Researcher: The site centres on a strand glutamate that hydrogen-bonds to tyrosines from two heavy-chain loops. The target is a proteinase inhibitor I42 chagasin domain-containing protein from Rhodocyclales, and the binder is an antibody Fv.

Target: MPHQRLASDIGQTCRIALPSYPGSGATWYVDSAHAPIRITLEETLPEAGRLRAGSQVFALIGDIAGDYELRFVLKRAWHKEIRNSRRIVLQVRQATLGGGGH

Starting Fv: VH: QVQLLESGGKLVKPGGSLRLSCAASGFTFGQRSMIWIRQAPGKGLEWISYINFNGSSTIYADSLMGRFTISRDNAKNSLYLQMNSLRTEDTAVYYCARMEYVIVGDIVQGTKLGHWGQGTLVTVSS VL: DIVMTQSPLSLPVTPGEPASISCRSSQSLLHSNGNNLLEWYLQKPGQSPQLLIYLASNRDSGVPDRFSGSGSGTDFTLKISRVEAEDAGVYYCMQSFNEPYTFGGGTKVEIK

In silico complex, binder last:
């Protein structure tokens, strides 16, 4: 499973959508220390037929520059069995907006 | 059909309070993020507040100065805006809208506001 | 807050002729994912706003192909290739790059 790399500027919202199957009772959770990255579940989108999983949309916001490894696990809330996992590397960069068009 | 219907707009005095409602139908309300947007008469649009699917995360425009509270009742398919300490500059049509996420694979490319209610007029005047 | 500036403020247009509306942001709207987080909305007289364009250049479902959006970074344009009477109203750009989301001041398109 390749690492997914994302980048954002300090304070910029970066969003991911993780495929979910609400009928199974399993949902995605953050399984790692993630400070100083703020992680918010914003929405759960319904499944769209057999071939389209539902989605959990997470917002990721970093206030301190650096590279952060985040791990998400798919599991049922009261179960220890991990059904799937995703590793995401978020690069939070110093803002460069003042130089970006001038 | 996605439908959003605001209600509760009326004339109130400065310093007063008012709660607006937005009734949702045609989609699973408790799974979706919602926003409030307002428009003063003859003026442009102003985003004012956001709430996530379960109400655990809210964001407000700084211009509200803590006077408004967004909330939801997913059992009633309803979004609310509690407005306190109302001022004449709060006179506006208030819209609710559903936030939509543009997703390709596992990447959220952005958002859009594809569904708006019809609006409800709040007038703040002596 | 990101300031959104539209021009012109008012745009009288003869039916069948093209129209062009400019939107400029006080900072880049180019997200690290490669997309410009800029939208266009039309508010027809007496109606709520309706989405035309998202991600700077994508037409929403049901929007006629005479509408096109372009631009990147801080400069964006909405074009109407042949204006029709139903296109009258106020056009707003909006950024969804950072909260608070902010709108341009609007461009009133009037049919002559």
């Amino acid at each position: 499973m390749p690492h997914q790399r994302l980048a954002s500027d300090i304070g910029q919202t970066c969003r991911i959508a993780l495929p979910s199957y609400p009928g199974s009772g399993a949902t995605w959770y953050v399984d790692s220390a993630h400070a100083p990255i703020r992680i918010t579940l914003e929405e759960t989108l319904p499944e769209a037929g057999r071939l389209r999983a539902g989605s959990q949309v997470f917002a990721l916001i970093g206030d301190i520059a650096g590279d952060y490894e985040l791990r998400f696990v798919l599991k049922r809330a009261w179960h220890k069995e991990i059904r799937n996992s995703r590793r995401i590397v978020l690069q939070v960069r110093q803002a460069t907006l003042g130089g970006g068009g001038h | 059909q996605v439908q959003l219907l605001e209600s509760g707009g009326k004339l109130v005095k400065p310093g007063g309070s008012l709660r607006l409602s937005c009734a949702a139908s045609g989609f699973t309300f408790g799974q979706r993020s919602m926003i409030w947007i307002r428009q003063a008469p003859g003026k442009g649009l102003e985003w004012i507040s956001y709430i996530n699917f379960n109400g655990s995360s809210t964001i407000y425009a700084d211009s509200l100065m803590g006077r408004f509270t967004i909330s939801r009742d997913n059992a009633k398919n309803s979004l609310y805006l509690q407005m306190n300490s109302l001022r004449t500059e709060d006179t506006a049509v208030y819209y609710c809208a559903r936030m939509e996420y543009v997703i390709v694979g596992d990447i959220v490319q952005g958002t859009k506001l594809g569904h708006w209610g019809q609006g409800t007029l709040v007038t703040v005047s002596s | 807050d990101i300031v959104m500036t539209q021009s012109p403020l008012s745009l009288p247009v003869t039916p069948g002729e093209p129209a062009s509306i400019s939107c400029r942001s006080s900072q880049s709207l180019l997200h690290s994912n490669g997309n410009n987080l800029l939208e266009w909305y039309l508010q027809k007289p007496g109606q709520s706003p309706q989405l035309l364009i998202y991600l700077a250049s994508n037409r929403d479902s049901g929007v006629p192909d005479r509408f096109s959006g372009s631009g990147s970074g801080t400069d964006f344009t909405l074009k109407i290739s042949r204006v029709e009477a139903e296109d009258a109203g106020v056009y707003y750009c909006m950024q969804s790059f950072n909260e608070p989301y902010t709108f341009g001041g609007g461009t009133k398109v009037e049919i002559k």

Modeller: That glutamate is E42. Numbering runs sequentially along each chain, with H: and L: marking the heavy and light chains and no prefix for the target. All structures and effects here are computed, and none is confirmed by experiment.

Researcher: What does H:I103L/H:I107P do in CDR-H3? H:I103 rests against A17, while H:I107 only grazes Q4 and L6.

Modeller: Predicted affinity is lower, so the starting design remains the incumbent. The leucine merely brushes A17, L45 and S55, and the proline only Q4. Looser packing or a constrained backbone could be responsible.

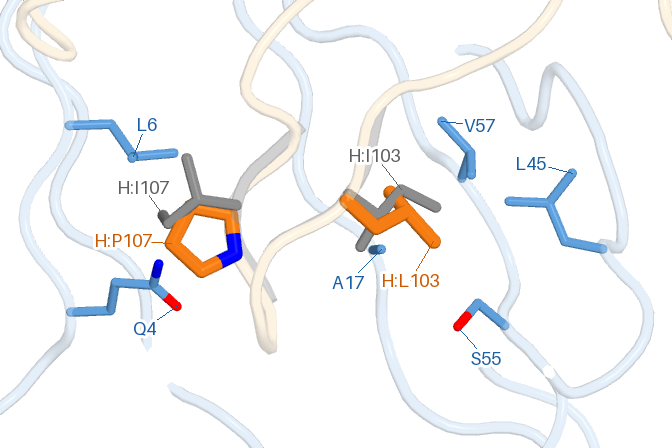
H:I103L/H:I107P near Q4, L6 and A17, with old side chains gray, new ones orange and target residues blue. These views use one predicted model apiece and draw its polar contacts as dashes; only those that persist from model to model count as bonds in the text.

Researcher: In the same loop, H:V108 lies against R15, I16 and A17. What about H:V108T?

Modeller: That is a large predicted loss, and the variant has no reliable pose. Threonine has nearly valine's shape, so its hydroxyl may be costly to bury against this strand.

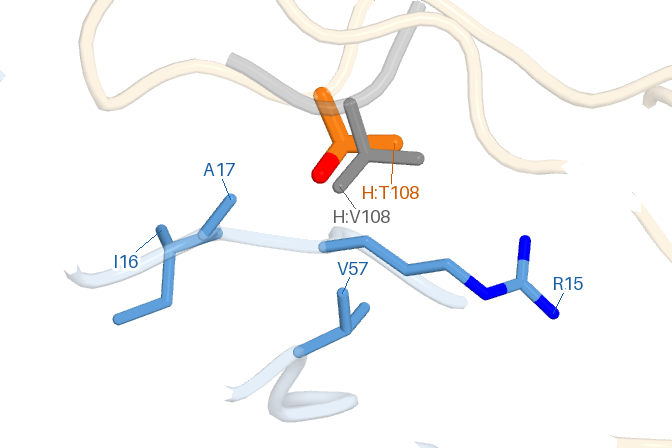
H:V108T beside R15, I16 and A17.

Researcher: H:Y101, also in CDR-H3, contacts R15, E42, E43 and V57 and hydrogen-bonds to E42. How does H:Y101F fare?

Modeller: Predicted affinity is about the same. The ring keeps all those neighbours, though the hydrogen bond goes and nearby heavy-chain contacts with E43 and T44 drop out. The hydroxyl seems dispensable.

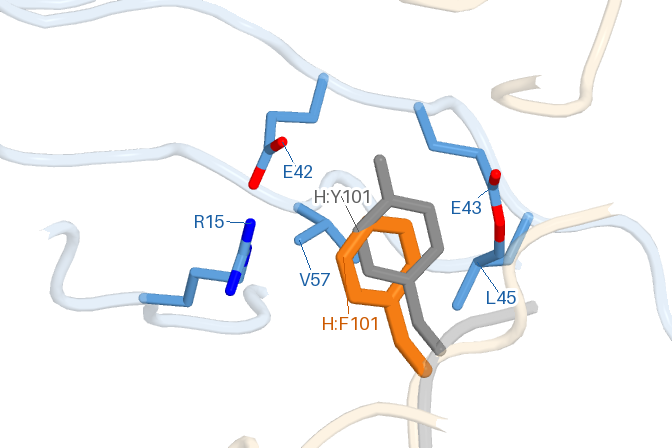
H:Y101F among R15, E42, E43 and V57.

Researcher: And H:F53W/H:G105M? In CDR-H2, H:F53 covers L41 through T44 and makes a backbone hydrogen bond with E42. H:G105 hardly reaches A17.

Modeller: The predicted effect is negative. Tryptophan adds a hydrogen bond to the L41 backbone but leaves T44, and methionine just skims Q4. Either the bulkier ring or the loss of glycine's flexibility might explain it.

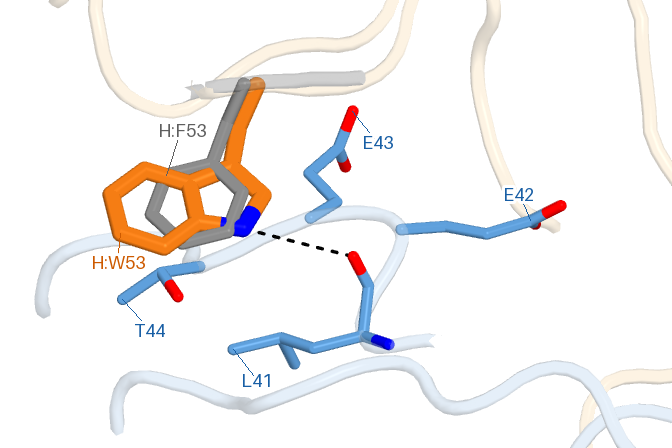
H:F53W alongside L41, E42, E43 and T44.

Researcher: In CDR-L1, L:S28 is in faint contact with the target's L97. Does L:S28D matter?

Modeller: The prediction hardly moves. Aspartate finds no lasting partner, which suggests this position is peripheral.

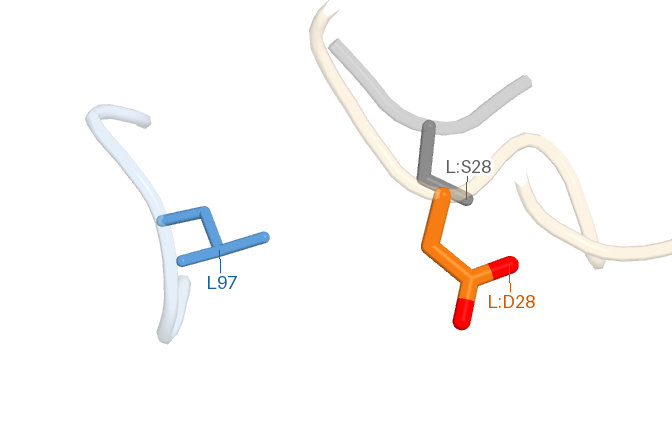
L:S28D near the target's L97.

Researcher: What about H:F53K/L:S28P, replacing both the ring over L41 to T44 and that serine near L97?

Modeller: The predicted effect is neutral. Lysine lies along L41 to E43, keeps the backbone bond and hydrogen-bonds to T44, while proline grazes G98 and G99. H:S57 also reaches T40, and L:E99 bonds to T13. A ring at H:53 appears optional, at least in this pairing.

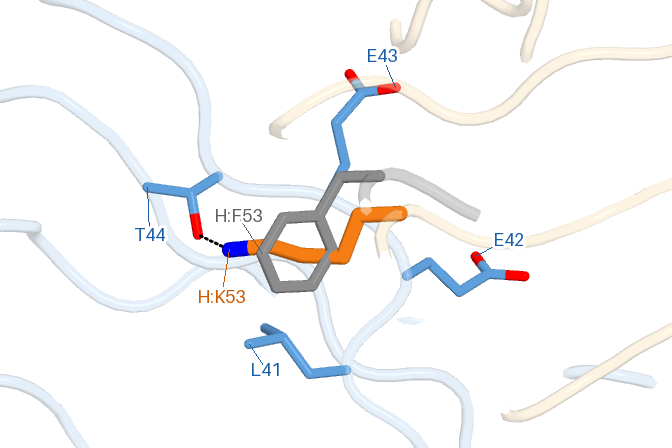
H:F53K alongside L41, E42, E43 and T44.

Researcher: H:R32 in CDR-H1 leans on E43 and L45 and forms a salt bridge with E43. What happens with H:R32Y?

Modeller: It is predicted to weaken binding, and the pose is uncertain. Tyrosine cannot form the salt bridge, which plausibly contributes.

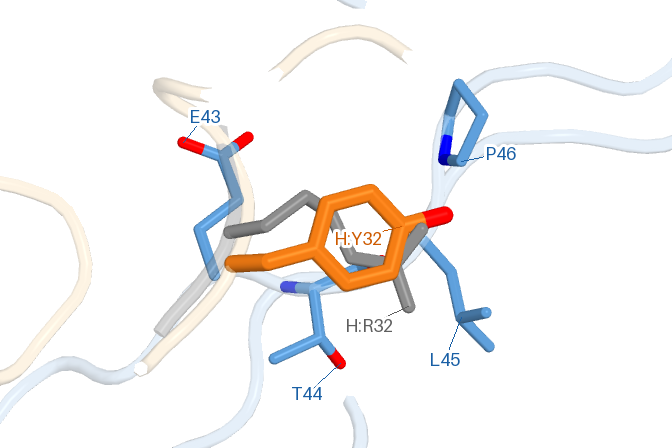
H:R32Y near E43 and L45.

Researcher: Next door, H:S33 hydrogen-bonds to the E42 backbone and, through its own backbone, to E43. And H:S33P?

Modeller: There is no clear predicted change. Proline loses both bonds but settles against E43, where H:R32 gives up its packing. The new contact may offset the losses.

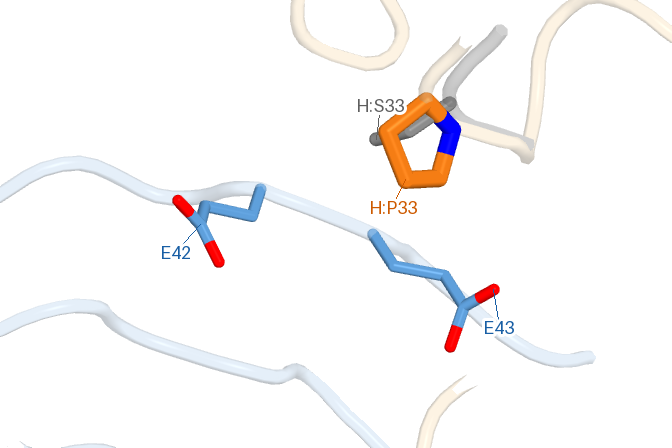
H:S33P beside E42 and E43.

Researcher: In CDR-H3, H:D106 has a backbone hydrogen bond with A17 and a salt bridge with R86. What does H:D106L do?

Modeller: Predicted affinity is higher, and this variant becomes the incumbent. Leucine keeps the backbone bond and lies against R86, while H:I107 now sits firmly on Q4 and L6. Exposed salt bridges often contribute little because water competes, so nonpolar contact with the arginine is probably worth more here.

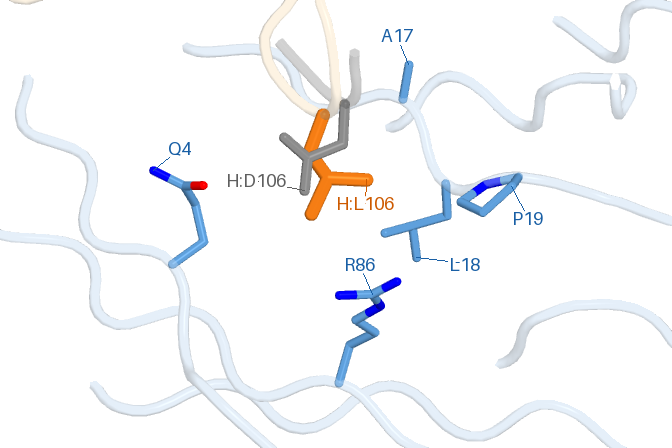
H:D106L near A17, P19 and R86.

Researcher: How about H:R32K/H:I107Q? The arginine holds E43 and L45, and the isoleucine now meets Q4 and L6.

Modeller: The predicted effect is strongly negative. Lysine retains the salt bridge without the packing, and glutamine makes no stable contact. H:V108 gains contact with A17 but loses a backbone bond to R15, and H:Q31 loses its bond to T44. Charge alone may not replace arginine, though the glutamine could equally be responsible.

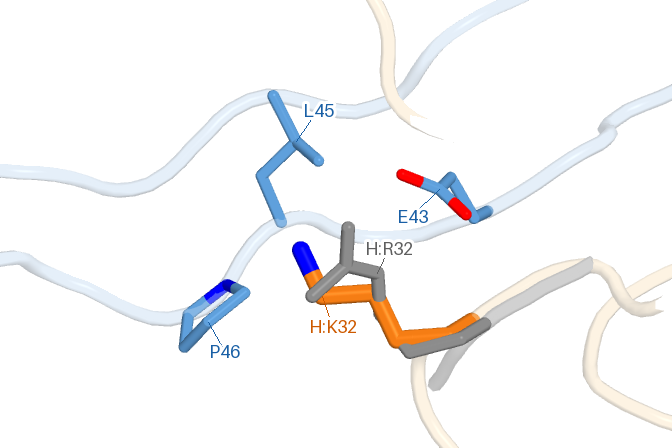
H:R32K near E43 and L45.

Researcher: L:E99 in CDR-L3 only skims T13 and R15. What comes of L:E99Y?

Modeller: Predicted affinity stays level. Tyrosine is just as loosely associated with both, and H:F53 slips off T44. The ring apparently finds nothing to settle into.

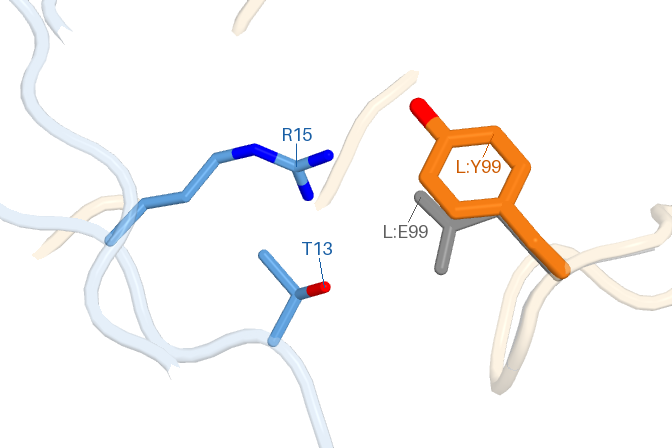
L:E99Y near T13 and R15.

Researcher: What about H:F53L/L:S32Y? H:F53 spans L41 to T44 with its backbone bond to E42, and L:S32 in CDR-L1 touches A7 and hydrogen-bonds to its backbone.

Modeller: This is a predicted gain, and both mutations join the incumbent. Leucine covers the same stretch without the backbone bond. Tyrosine gives up the A7 bond but spreads over A7, S8, D9 and R93 and hydrogen-bonds to D9. Elsewhere, H:V108 gains A17 and V57, H:N52 shifts from E42 to T40, and CDR-H1 loses contacts with E43 and P46. The tyrosine's broader coverage is a plausible cause, but neither mutation appears alone.

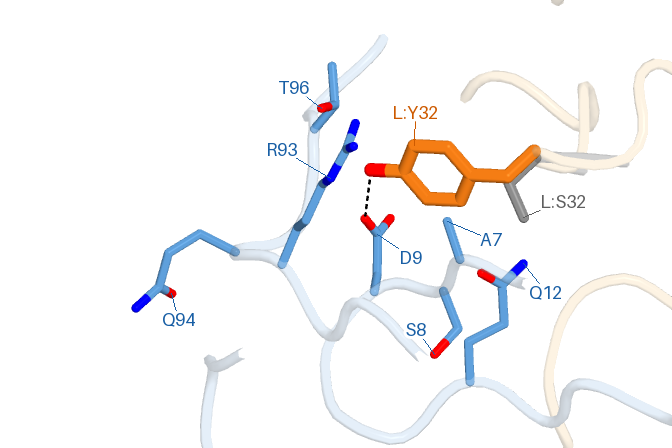
L:S32Y near A7, S8, D9 and R93.

Researcher: H:Q31 in CDR-H1 rests on T44, and their backbones share a hydrogen bond. Does H:Q31N change anything?

Modeller: The predicted effect is negligible. Asparagine keeps both interactions and adds a hydrogen bond to the T44 backbone, which perhaps only replaces one to water.

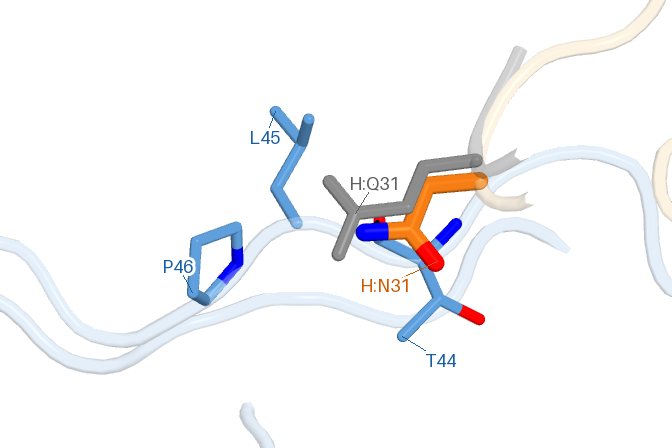
H:Q31N beside T44, L45 and P46.

Researcher: In the incumbent, L:H31 of CDR-L1 hydrogen-bonds to the T13 backbone. What does L:H31F do?

Modeller: It is predicted to strengthen binding and is carried forward. Phenylalanine loses that bond and nestles against Q12 and C14, while L:Y32 leaves S8 and adds L6 and C14. H:S57 replaces H:N52 against T40, and H:V108 leaves V57. The adjacent rings seem to cover a partly nonpolar patch better than the polar histidine allows.

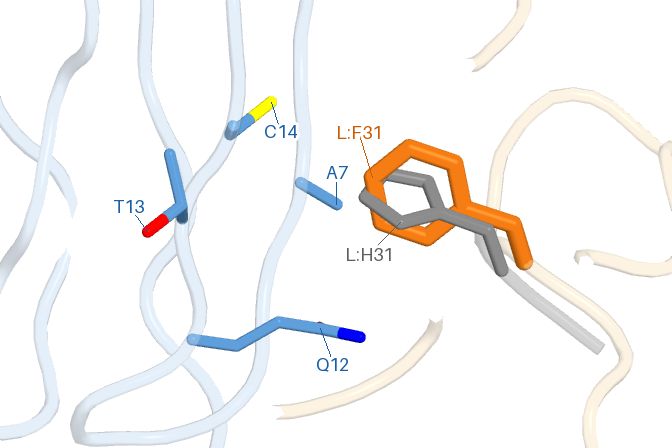
L:H31F near Q12, T13 and C14.

Researcher: L:F97 in CDR-L3 lies against Q12 and bonds to it through its backbone. And L:F97Y?

Modeller: There is neither a predicted gain nor a loss. Tyrosine preserves both interactions and adds a hydrogen bond to D9, which may just repay the cost of shedding water.

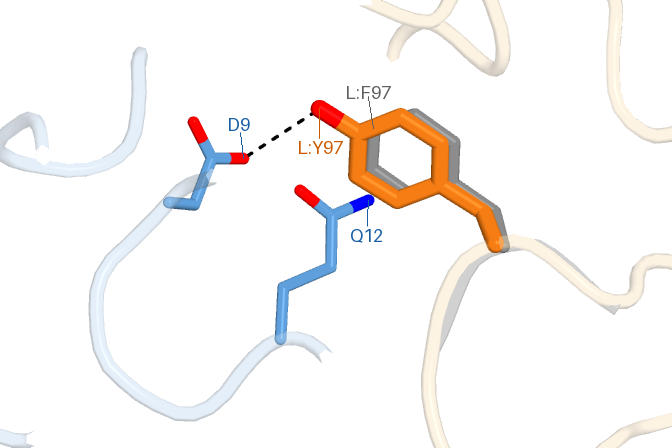
L:F97Y beside D9 and Q12.

Researcher: With L:F31 in place, H:Q31 still has its contact and backbone bond with T44. How does H:Q31N fare in this background?

Modeller: Predicted affinity is again essentially unchanged. The same extra bond to the T44 backbone forms, and again seems to add little.

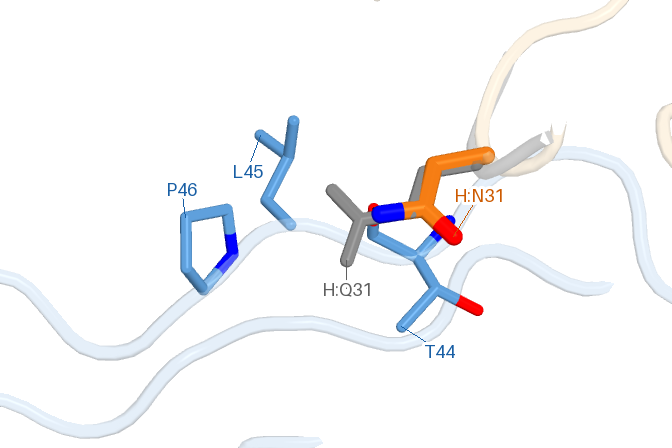
H:Q31N near T44, L45 and P46 in the L:F31 background.

Researcher: Which design is best overall?

Modeller: The one carrying H:F53L/H:D106L/L:H31F/L:S32Y. Its predicted affinity is far higher than that of the starting design, and its interface is modelled with confidence.

Final Fv: VH: QVQLLESGGKLVKPGGSLRLSCAASGFTFGQRSMIWIRQAPGKGLEWISYINLNGSSTIYADSLMGRFTISRDNAKNSLYLQMNSLRTEDTAVYYCARMEYVIVGLIVQGTKLGHWGQGTLVTVSS VL: DIVMTQSPLSLPVTPGEPASISCRSSQSLLFYNGNNLLEWYLQKPGQSPQLLIYLASNRDSGVPDRFSGSGSGTDFTLKISRVEAEDAGVYYCMQSFNEPYTFGGGTKVEIK

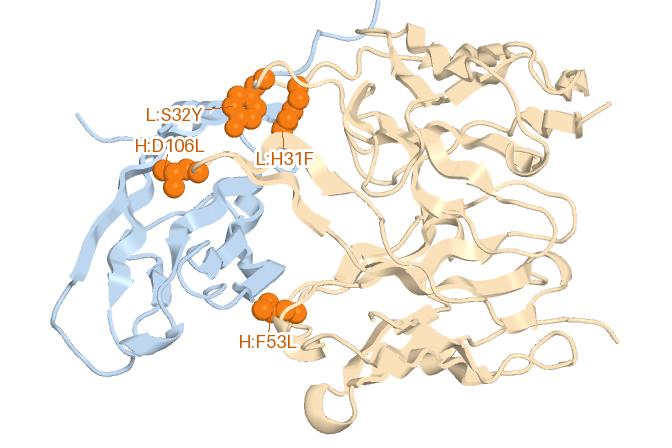
The final complex, with the target pale blue, the binder pale orange and side chains that differ from the start as orange spheres.

Researcher: So what does this target want from a binder?

Modeller: The predictions favor nonpolar coverage of its strands, supported by backbone hydrogen bonds. CDR-H3 follows R15 to P19, with valine at H:108 and leucine at H:106, which bonds to the A17 backbone and contacts I16, P19 and R86. The isoleucines at H:103 and H:107 look worth keeping, though the evidence comes only from paired mutations.

Along L41 to L45, the predictions favor arginine at H:32, offering both charge and packing, while H:S33, H:Y50 and H:N52 supply hydrogen bonds. Either tyrosine or phenylalanine serves at H:101, and leucine fits at H:53. In the light chain, they favor phenylalanine at L:31 over Q12 and C14, probably helped by tyrosine at L:32 over L6 and A7, with a ring at L:97 against Q12.

They disfavor threonine at H:108 and tyrosine at H:32, and more tentatively lysine at H:32, proline or glutamine at H:107, and extra bulk at H:53 or H:105. Added hydrogen bonds from H:31 or L:97, and the mutations at the peripheral L:28 and L:99, bring no predicted benefit.